Researcher: The target is a DUF779 domain-containing protein from Ideonella.

Target sequence: MTDVPRVVATEAARALLARLRAKHGEILIYQSHGCCDGSTPMAFKPTELNLGKDDLRYGEIDGTPLWMGRTQVDYTIGTQLILDVGQGSLGTFSLEDGEGQHFKTTSRAWTDQEFAWLRANPLE

Starting minibinder sequence: GLLYELYKAHKEILKIEYPNENFFIEEDFFKYVLEQYPQVVKNRMEELEKEVKNPEAKKKYKEFLDLFEKYLNQ

Backbone model:
């Protein structure tokens, strides 16, 4: 069994990330508390956030790290996080704002084999 | 209140800058972003204000920044 990624992305999300990296250089995704129905991933420059002990580097996509608050990890780690895009901007002041798309996440359940690997290879 | 004034100002800026785009801005999430990432919002709007060539938009960015400073200090 090769490594099991905790976060993956669709082709469309990878394309948006590449476009943002081309425009801005190094970026990260922060999986924030969402309003309403869930978390919303947003792109930032690393210098725009003061990441500290309450933040965890959850994974990466094509070299772009994805971070989240430690309090969110426990209810995120039970499924594979899938970074995707939706159409239109959310007006969030993040780097993707005005690009005609926004980031979103979906999830899928682990297989038994994947779960066994993840138990043997904890995030920290 | 100041939150609603900021929300309206932001939507006006987006309409000037992106007249042909749809923006899906929820007030609760707008409030969340302003309060959780205040330095990001401030820095981003300052950069956009410096870069924008449209004088109407430039004025609106400045108005937003003034309102935001008041919001953060209340």
């Amino acid at each position: 069994m090769t490594d099991v990624p905790r976060v993956v992305a669709t082709e469309a999300a990878r394309a948006l990330l590449a476009r943002l990296r081309a425009k801005h250089g190094e970026i990260l995704i922060y999986q924030s508390h969402g309003c309403c129905d869930g978390s919303t991933p947003m792109a930032f420059k690393p210098t725009e956030l003061n990441l500290g002990k309450d933040d965890l580097r959850y994974g990466e996509i094509d070299g772009t790290p994805l971070w989240m608050g430690r309090t969110q990890v426990d209810y995120t780690i039970g499924t594979q996080l899938i970074l995707d895009v939706g159409q239109g901007s959310l007006g969030t002041f993040s780097l993707e704002d005005g690009e005609g798309q926004h980031f979103k996440t979906t999830s899928r359940a682990w297989t038994d084999q994947e779960f066994a690997w993840l138990r043997a290879n904890p995030l920290e | 209140g100041l939150l609603y004034e900021l929300y309206k100002a932001h939507k006006e800026i987006l309409k000037i800058e992106y007249p042909n785009e749809n923006f899906f801005i929820e007030e609760d999430f707008f409030k969340y972003v302003l309060e959780q990432y205040p330095q990001v919002v401030k820095n981003r709007m300052e950069e956009l204000e410096k870069e924008v060539k449209n004088p109407e938009a430039k004025k609106k960015y400045k108005e937003f920044l003034d309102l935001f400073e008041k919001y953060l200090n209340q």

Modeller: All structures and effects here come from computation, not experiment.

Researcher: What is the net effect of giving the binder leucine in place of His10, alanine in place of Tyr32 and aspartate in place of Glu47?

Modeller: A large predicted loss in binding. His10 and Tyr32 originally hydrogen-bond to the target backbone at Gly91 and His33, while Glu47 only grazes the target. Leucine and alanine side chains cannot make those bonds, but the mutant has no reliable placement, and no single swap can be blamed.

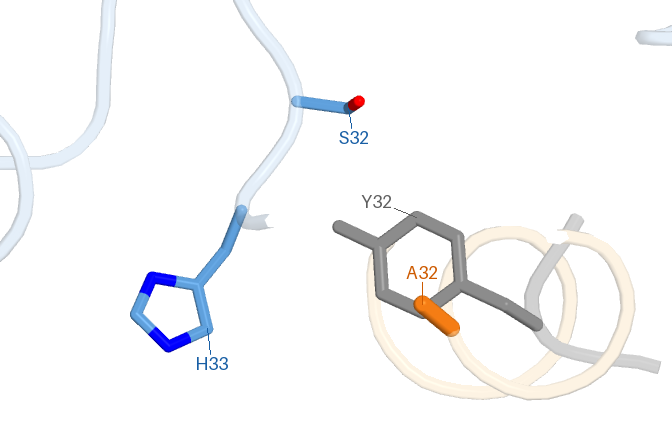
Alanine (orange) in place of Tyr32 (gray), with target Ser32 and His33 in blue. Only one of the repeated predictions is pictured each time, with dashes for its possible hydrogen bonds; a bond that most other predictions lack is treated as absent in the text.

Researcher: If the binder carried proline in place of Val33, would it bind more strongly?

Modeller: No, predicted binding stays about the same. Proline keeps valine's contacts with target Thr92 and Phe93, and nearby gains and losses seem to balance.

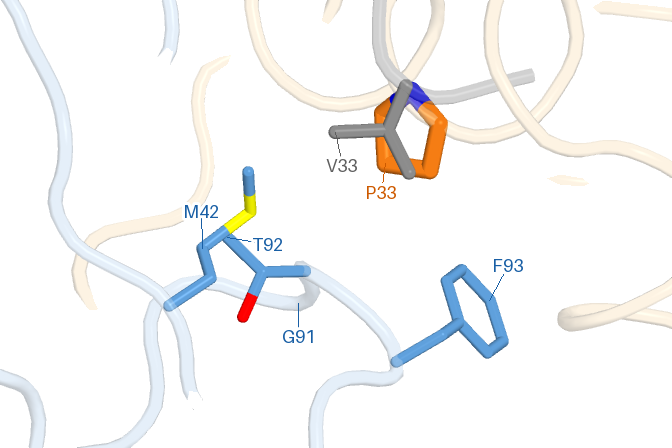
Proline in place of Val33, near target Thr92 and Phe93.

Researcher: Is the binder improved by isoleucine in place of Tyr37?

Modeller: It appears not; the prediction hardly changes. Tyrosine rests against target Met42, Phe44 and Leu49. Isoleucine keeps only Phe44, suggesting that a smaller hydrophobic contact suffices.

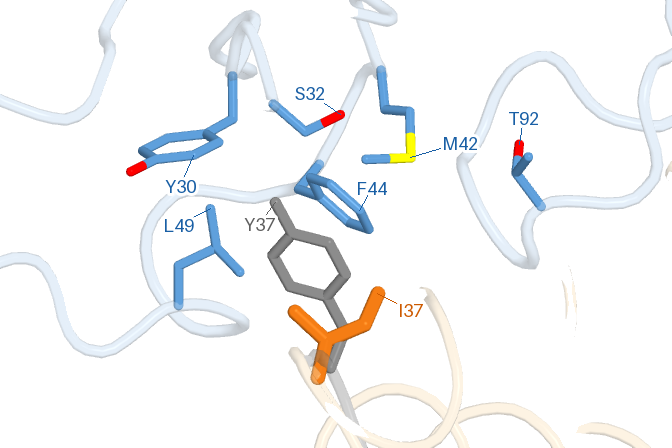
Isoleucine in place of Tyr37, near target Met42, Phe44 and Leu49.

Researcher: What is the net effect of histidine in place of Tyr37, glutamine in place of Arg44 and tryptophan in place of Glu47?

Modeller: A large computed loss. The swaps remove Tyr37's hydrophobic ring and the arginine that hydrogen-bonds to target Phe93's backbone. Either could matter, but no dependable complex emerges to show what replaces them.

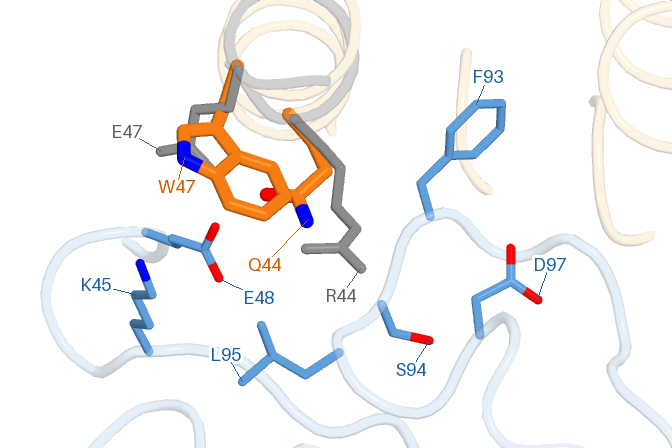
Glutamine in place of Arg44 and tryptophan in place of Glu47, overlaid on the earlier pose near target Lys45 and Phe93.

Researcher: With tyrosine in place of Val40, would binding get stronger?

Modeller: No, it is predicted to weaken greatly. Valine, on the binder's third helix, sits against target Phe44 and Glu48. Tyrosine may be too bulky there, though the mutant's placement is uncertain.

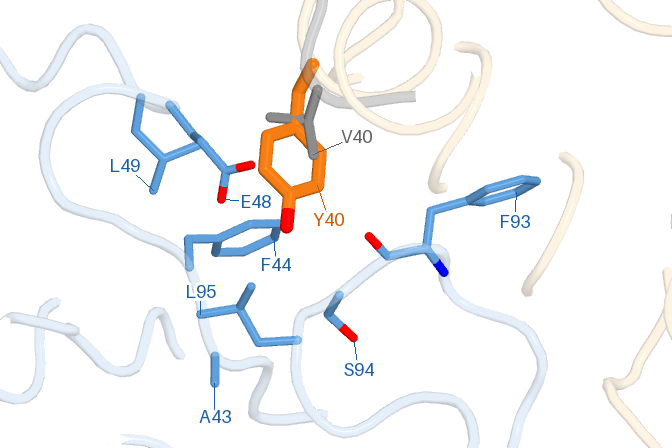
Tyrosine in place of Val40, overlaid on the earlier pose near target Phe44 and Glu48.

Researcher: Is the binder improved by alanine in place of Val40?

Modeller: It appears so, with a large predicted gain. Alanine still touches target Phe44 and Glu48, and that glutamate now meets binder Gln39 and hydrogen-bonds to binder Asn43. A smaller side chain probably lets the helix settle closer, outweighing a lost backbone bond to target Ser89. This mutant replaces the starting design as the parent for further swaps.

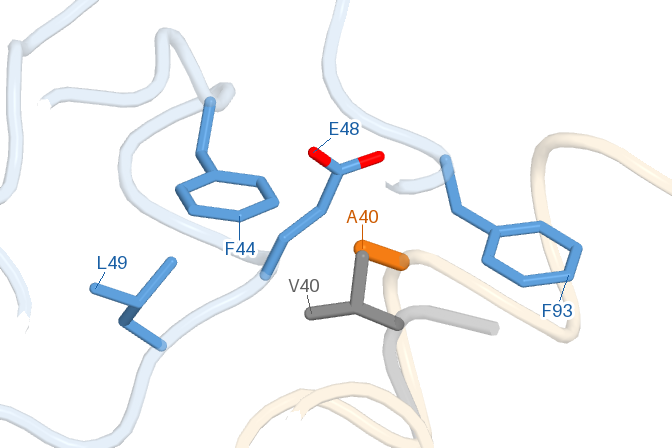
Alanine in place of Val40, near target Phe44 and Glu48.

Researcher: What is the net effect of giving the parent arginine in place of Gln39?

Modeller: Essentially none is predicted. Arginine keeps the contact with target Glu48 and adds hydrogen bonds to target Asn50 and the backbone of Thr47 and Leu49. The contacts don't explain why this brings no benefit.

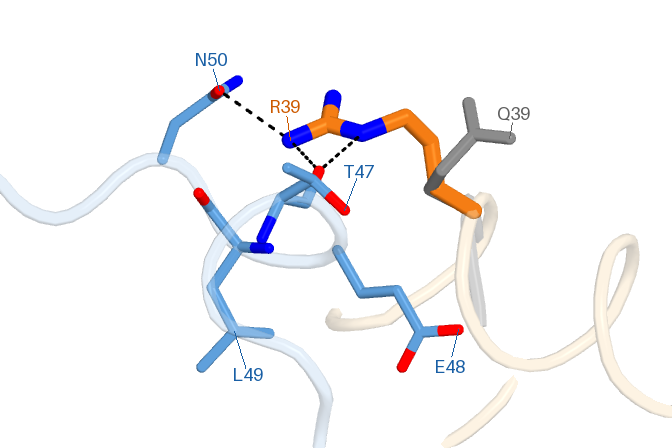
Arginine in place of Gln39, near target Thr47, Glu48, Leu49 and Asn50.

Researcher: Would binding strengthen with methionine in place of His10, threonine in place of Phe29 and histidine in place of Asn43?

Modeller: No, it is expected to weaken sharply. In the parent, His10 and Asn43 hydrogen-bond to target Gly91 and Glu48, and Phe29 lies against target Thr40 and Thr92. Disturbing these patches together may be too much, but the mutant cannot be placed with confidence.

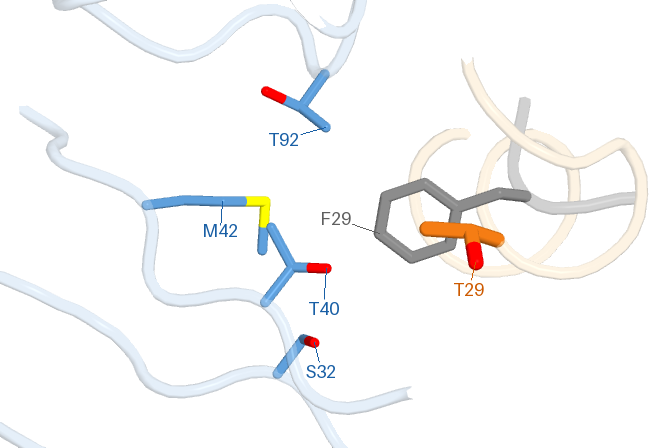
Threonine in place of Phe29, near target Thr40 and Thr92.

Researcher: Is the parent improved by glutamine in place of Val33?

Modeller: It appears not; modelled binding is much the same. Glutamine keeps the contact with target Thr92 and reaches Phe93, hydrogen-bonding to its backbone. Losses elsewhere, including binder His10's bond to target Gly91, may offset that.

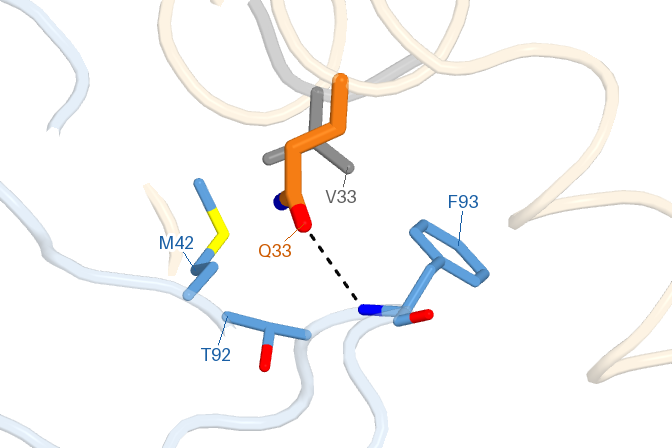
Glutamine in place of Val33, near target Thr92 and Phe93.

Researcher: What is the net effect of glutamate in place of Tyr37?

Modeller: A large predicted loss. Glutamate gives up target Met42, Phe44 and Leu49 and merely brushes target Tyr30, while binder Gln39, Ala40 and Asn43 lose contacts with target Glu48. Since isoleucine is tolerated in the starting design, the likely problem is charge against a hydrophobic patch.

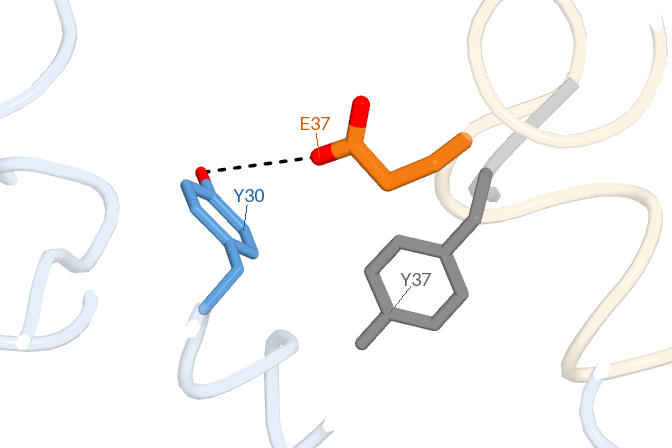
Glutamate in place of Tyr37, near target Tyr30, with the parent overlaid on the new pose.

Researcher: If the parent carried alanine in place of Arg44, would it bind more strongly?

Modeller: No, predicted binding weakens. Alanine still touches target Phe93, but cannot reproduce arginine's hydrogen bond to that backbone or its salt bridge with target Glu48. Long polar reach seems useful here.

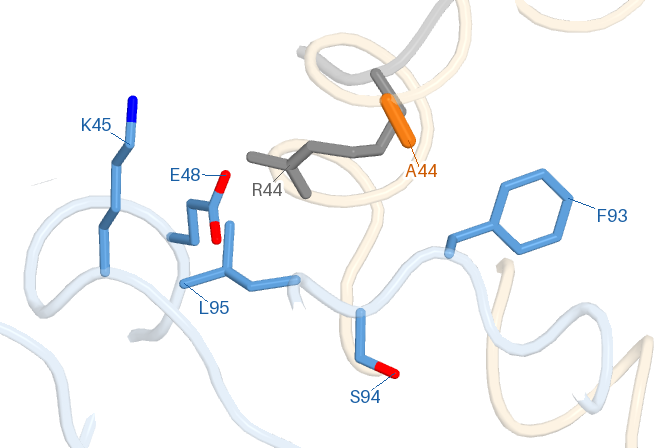
Alanine in place of Arg44, near target Glu48 and Phe93.

Researcher: Is the parent improved by arginine in place of Glu47?

Modeller: Apparently not; computed binding holds about level. The salt bridge to target Lys45 disappears, and arginine only skims target His24. Binder Arg44 trades its bonds to target Glu48 and Phe93 for backbone bonds to Ser94 and Asp97, which may compensate.

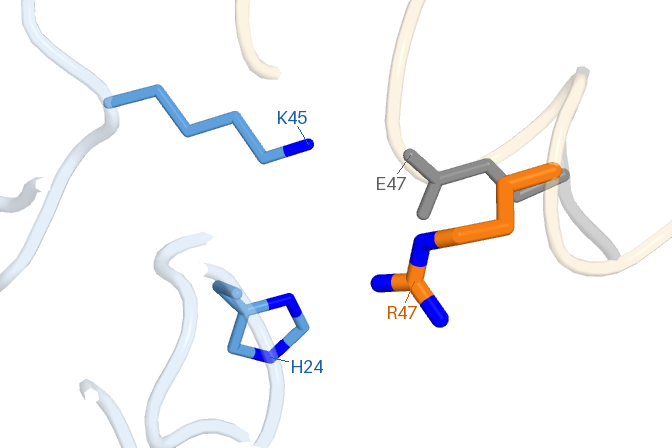
Arginine in place of Glu47, near target His24 and Lys45.

Researcher: What is the net effect of isoleucine in place of Phe24, tryptophan in place of Tyr32 and serine in place of Ala40?

Modeller: A large modelled loss. Position 24 loses its faint hold on the target, while tryptophan still meets target Ser32 and serine still meets target Phe44 and Glu48. Binder Ile25 and Val33 slip off target Thr92, and binder Gln39 off Glu48. Looser packing may be responsible, but the swaps' effects cannot be separated.

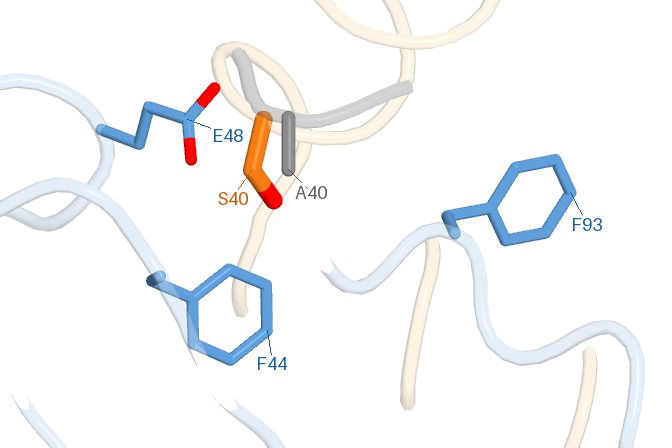
Serine in place of Ala40, near target Phe44 and Glu48.

Researcher: Would binding get stronger with glutamine in place of Ile25?

Modeller: No, it is predicted to weaken. This loop residue exchanges packing against target Thr92 for a hydrogen bond to target Gly91's backbone, while binder His10 loses its own bond there. Hydrophobic packing seems to suit the position better.

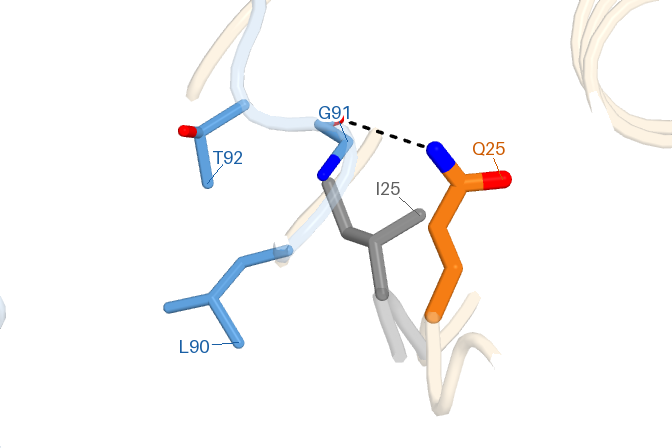
Glutamine in place of Ile25, near target Gly91 and Thr92.

Researcher: Is the parent improved by leucine in place of Gln39?

Modeller: It appears not; the prediction barely moves. Leucine leans on target Glu48 as glutamine does. With arginine also neutral, this position looks permissive.

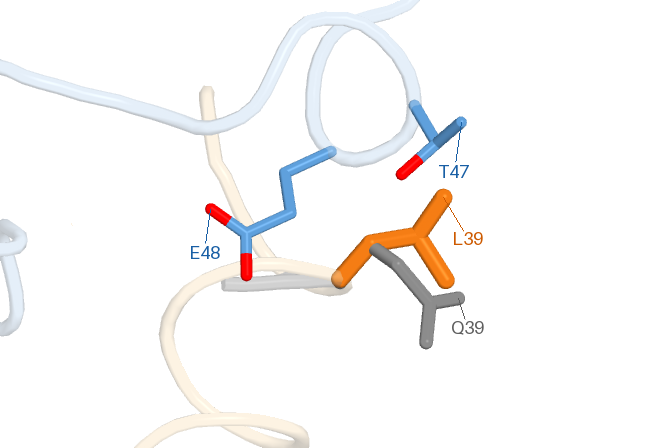
Leucine in place of Gln39, near target Thr47 and Glu48.

Researcher: What is the net effect of glutamate in place of Tyr37, isoleucine in place of Asn43 and tyrosine in place of Arg44?

Modeller: A large predicted loss, with no trustworthy bound arrangement. Glutamate at 37 is already very damaging alone. Removing the polar links from Asn43 and Arg44 to target Glu48 may add to that.

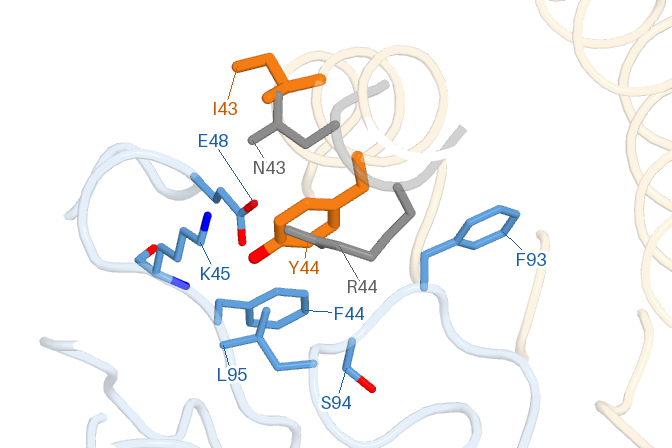
Tyrosine in place of Arg44 and isoleucine in place of Asn43, overlaid on the parent's pose near target Glu48 and Phe93.

Researcher: Would binding strengthen with glutamate in place of Leu3, glycine in place of Phe24 and glutamine in place of Val33?

Modeller: Yes, it is predicted to strengthen, and this mutant becomes the parent. Where Phe24 only grazes the target, glycine forms a backbone-to-backbone hydrogen bond with target Leu90, perhaps through added flexibility. Glutamine exchanges valine's packing on target Thr92 for a bond to its backbone, and touches target Met42 and Phe93. Position 3 makes no lasting contact either way. Gln33 alone is neutral and the other swaps are not isolated, so credit goes to the combination.

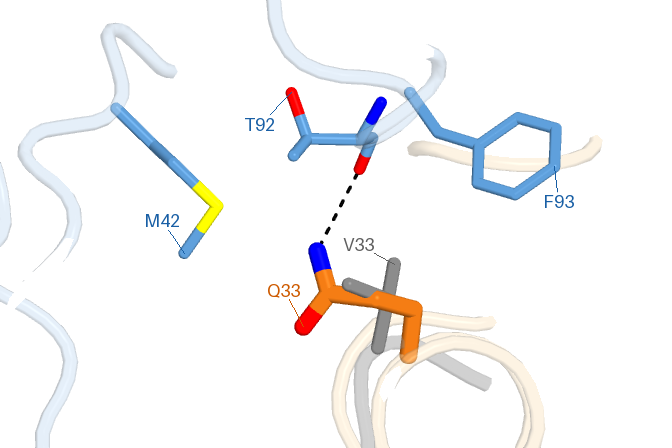
Glutamine in place of Val33, near target Met42, Thr92 and Phe93.

Researcher: Which design is best overall?

Modeller: That one, predicted to bind far better than the start. It carries Glu3, Gly24, Gln33 and Ala40.

Final sequence: GLEYELYKAHKEILKIEYPNENFGIEEDFFKYQLEQYPQAVKNRMEELEKEVKNPEAKKKYKEFLDLFEKYLNQ

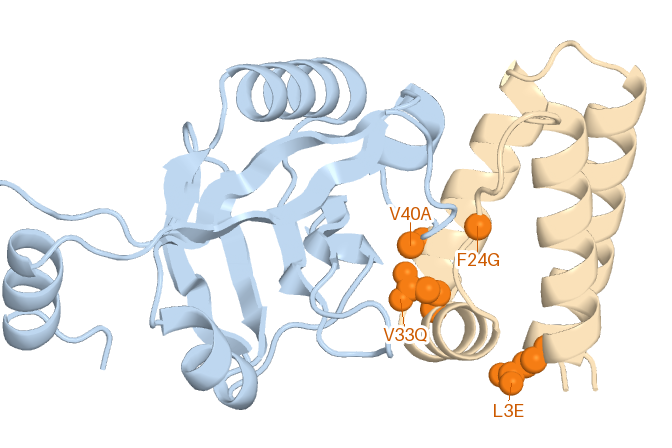
The final complex, with the target pale blue, the binder pale orange and side chains that differ from the start as orange spheres.

Researcher: What does this target want from a binder?

Modeller: The predictions favor surrounding target Phe93 with largely hydrophobic side chains, here binder His10, Phe30, Val41, Met45 and Phe64. Beside target Phe44, they favor a hydrophobic residue at binder position 37 and a small alanine at 40, with binder Asn43 and Arg44 offering polar bonds to target Glu48. Along the target loop from Leu90 to Thr92, they favor hydrophobic packing by binder Ile25 and backbone hydrogen bonds, as made by Gly24 and Gln33 in combination. Binder positions 39 and 47 tolerate the single swaps tried. The changes to avoid are negative charge at 37, a bulky ring at 40, polar glutamine at 25 and trimming Arg44 to alanine.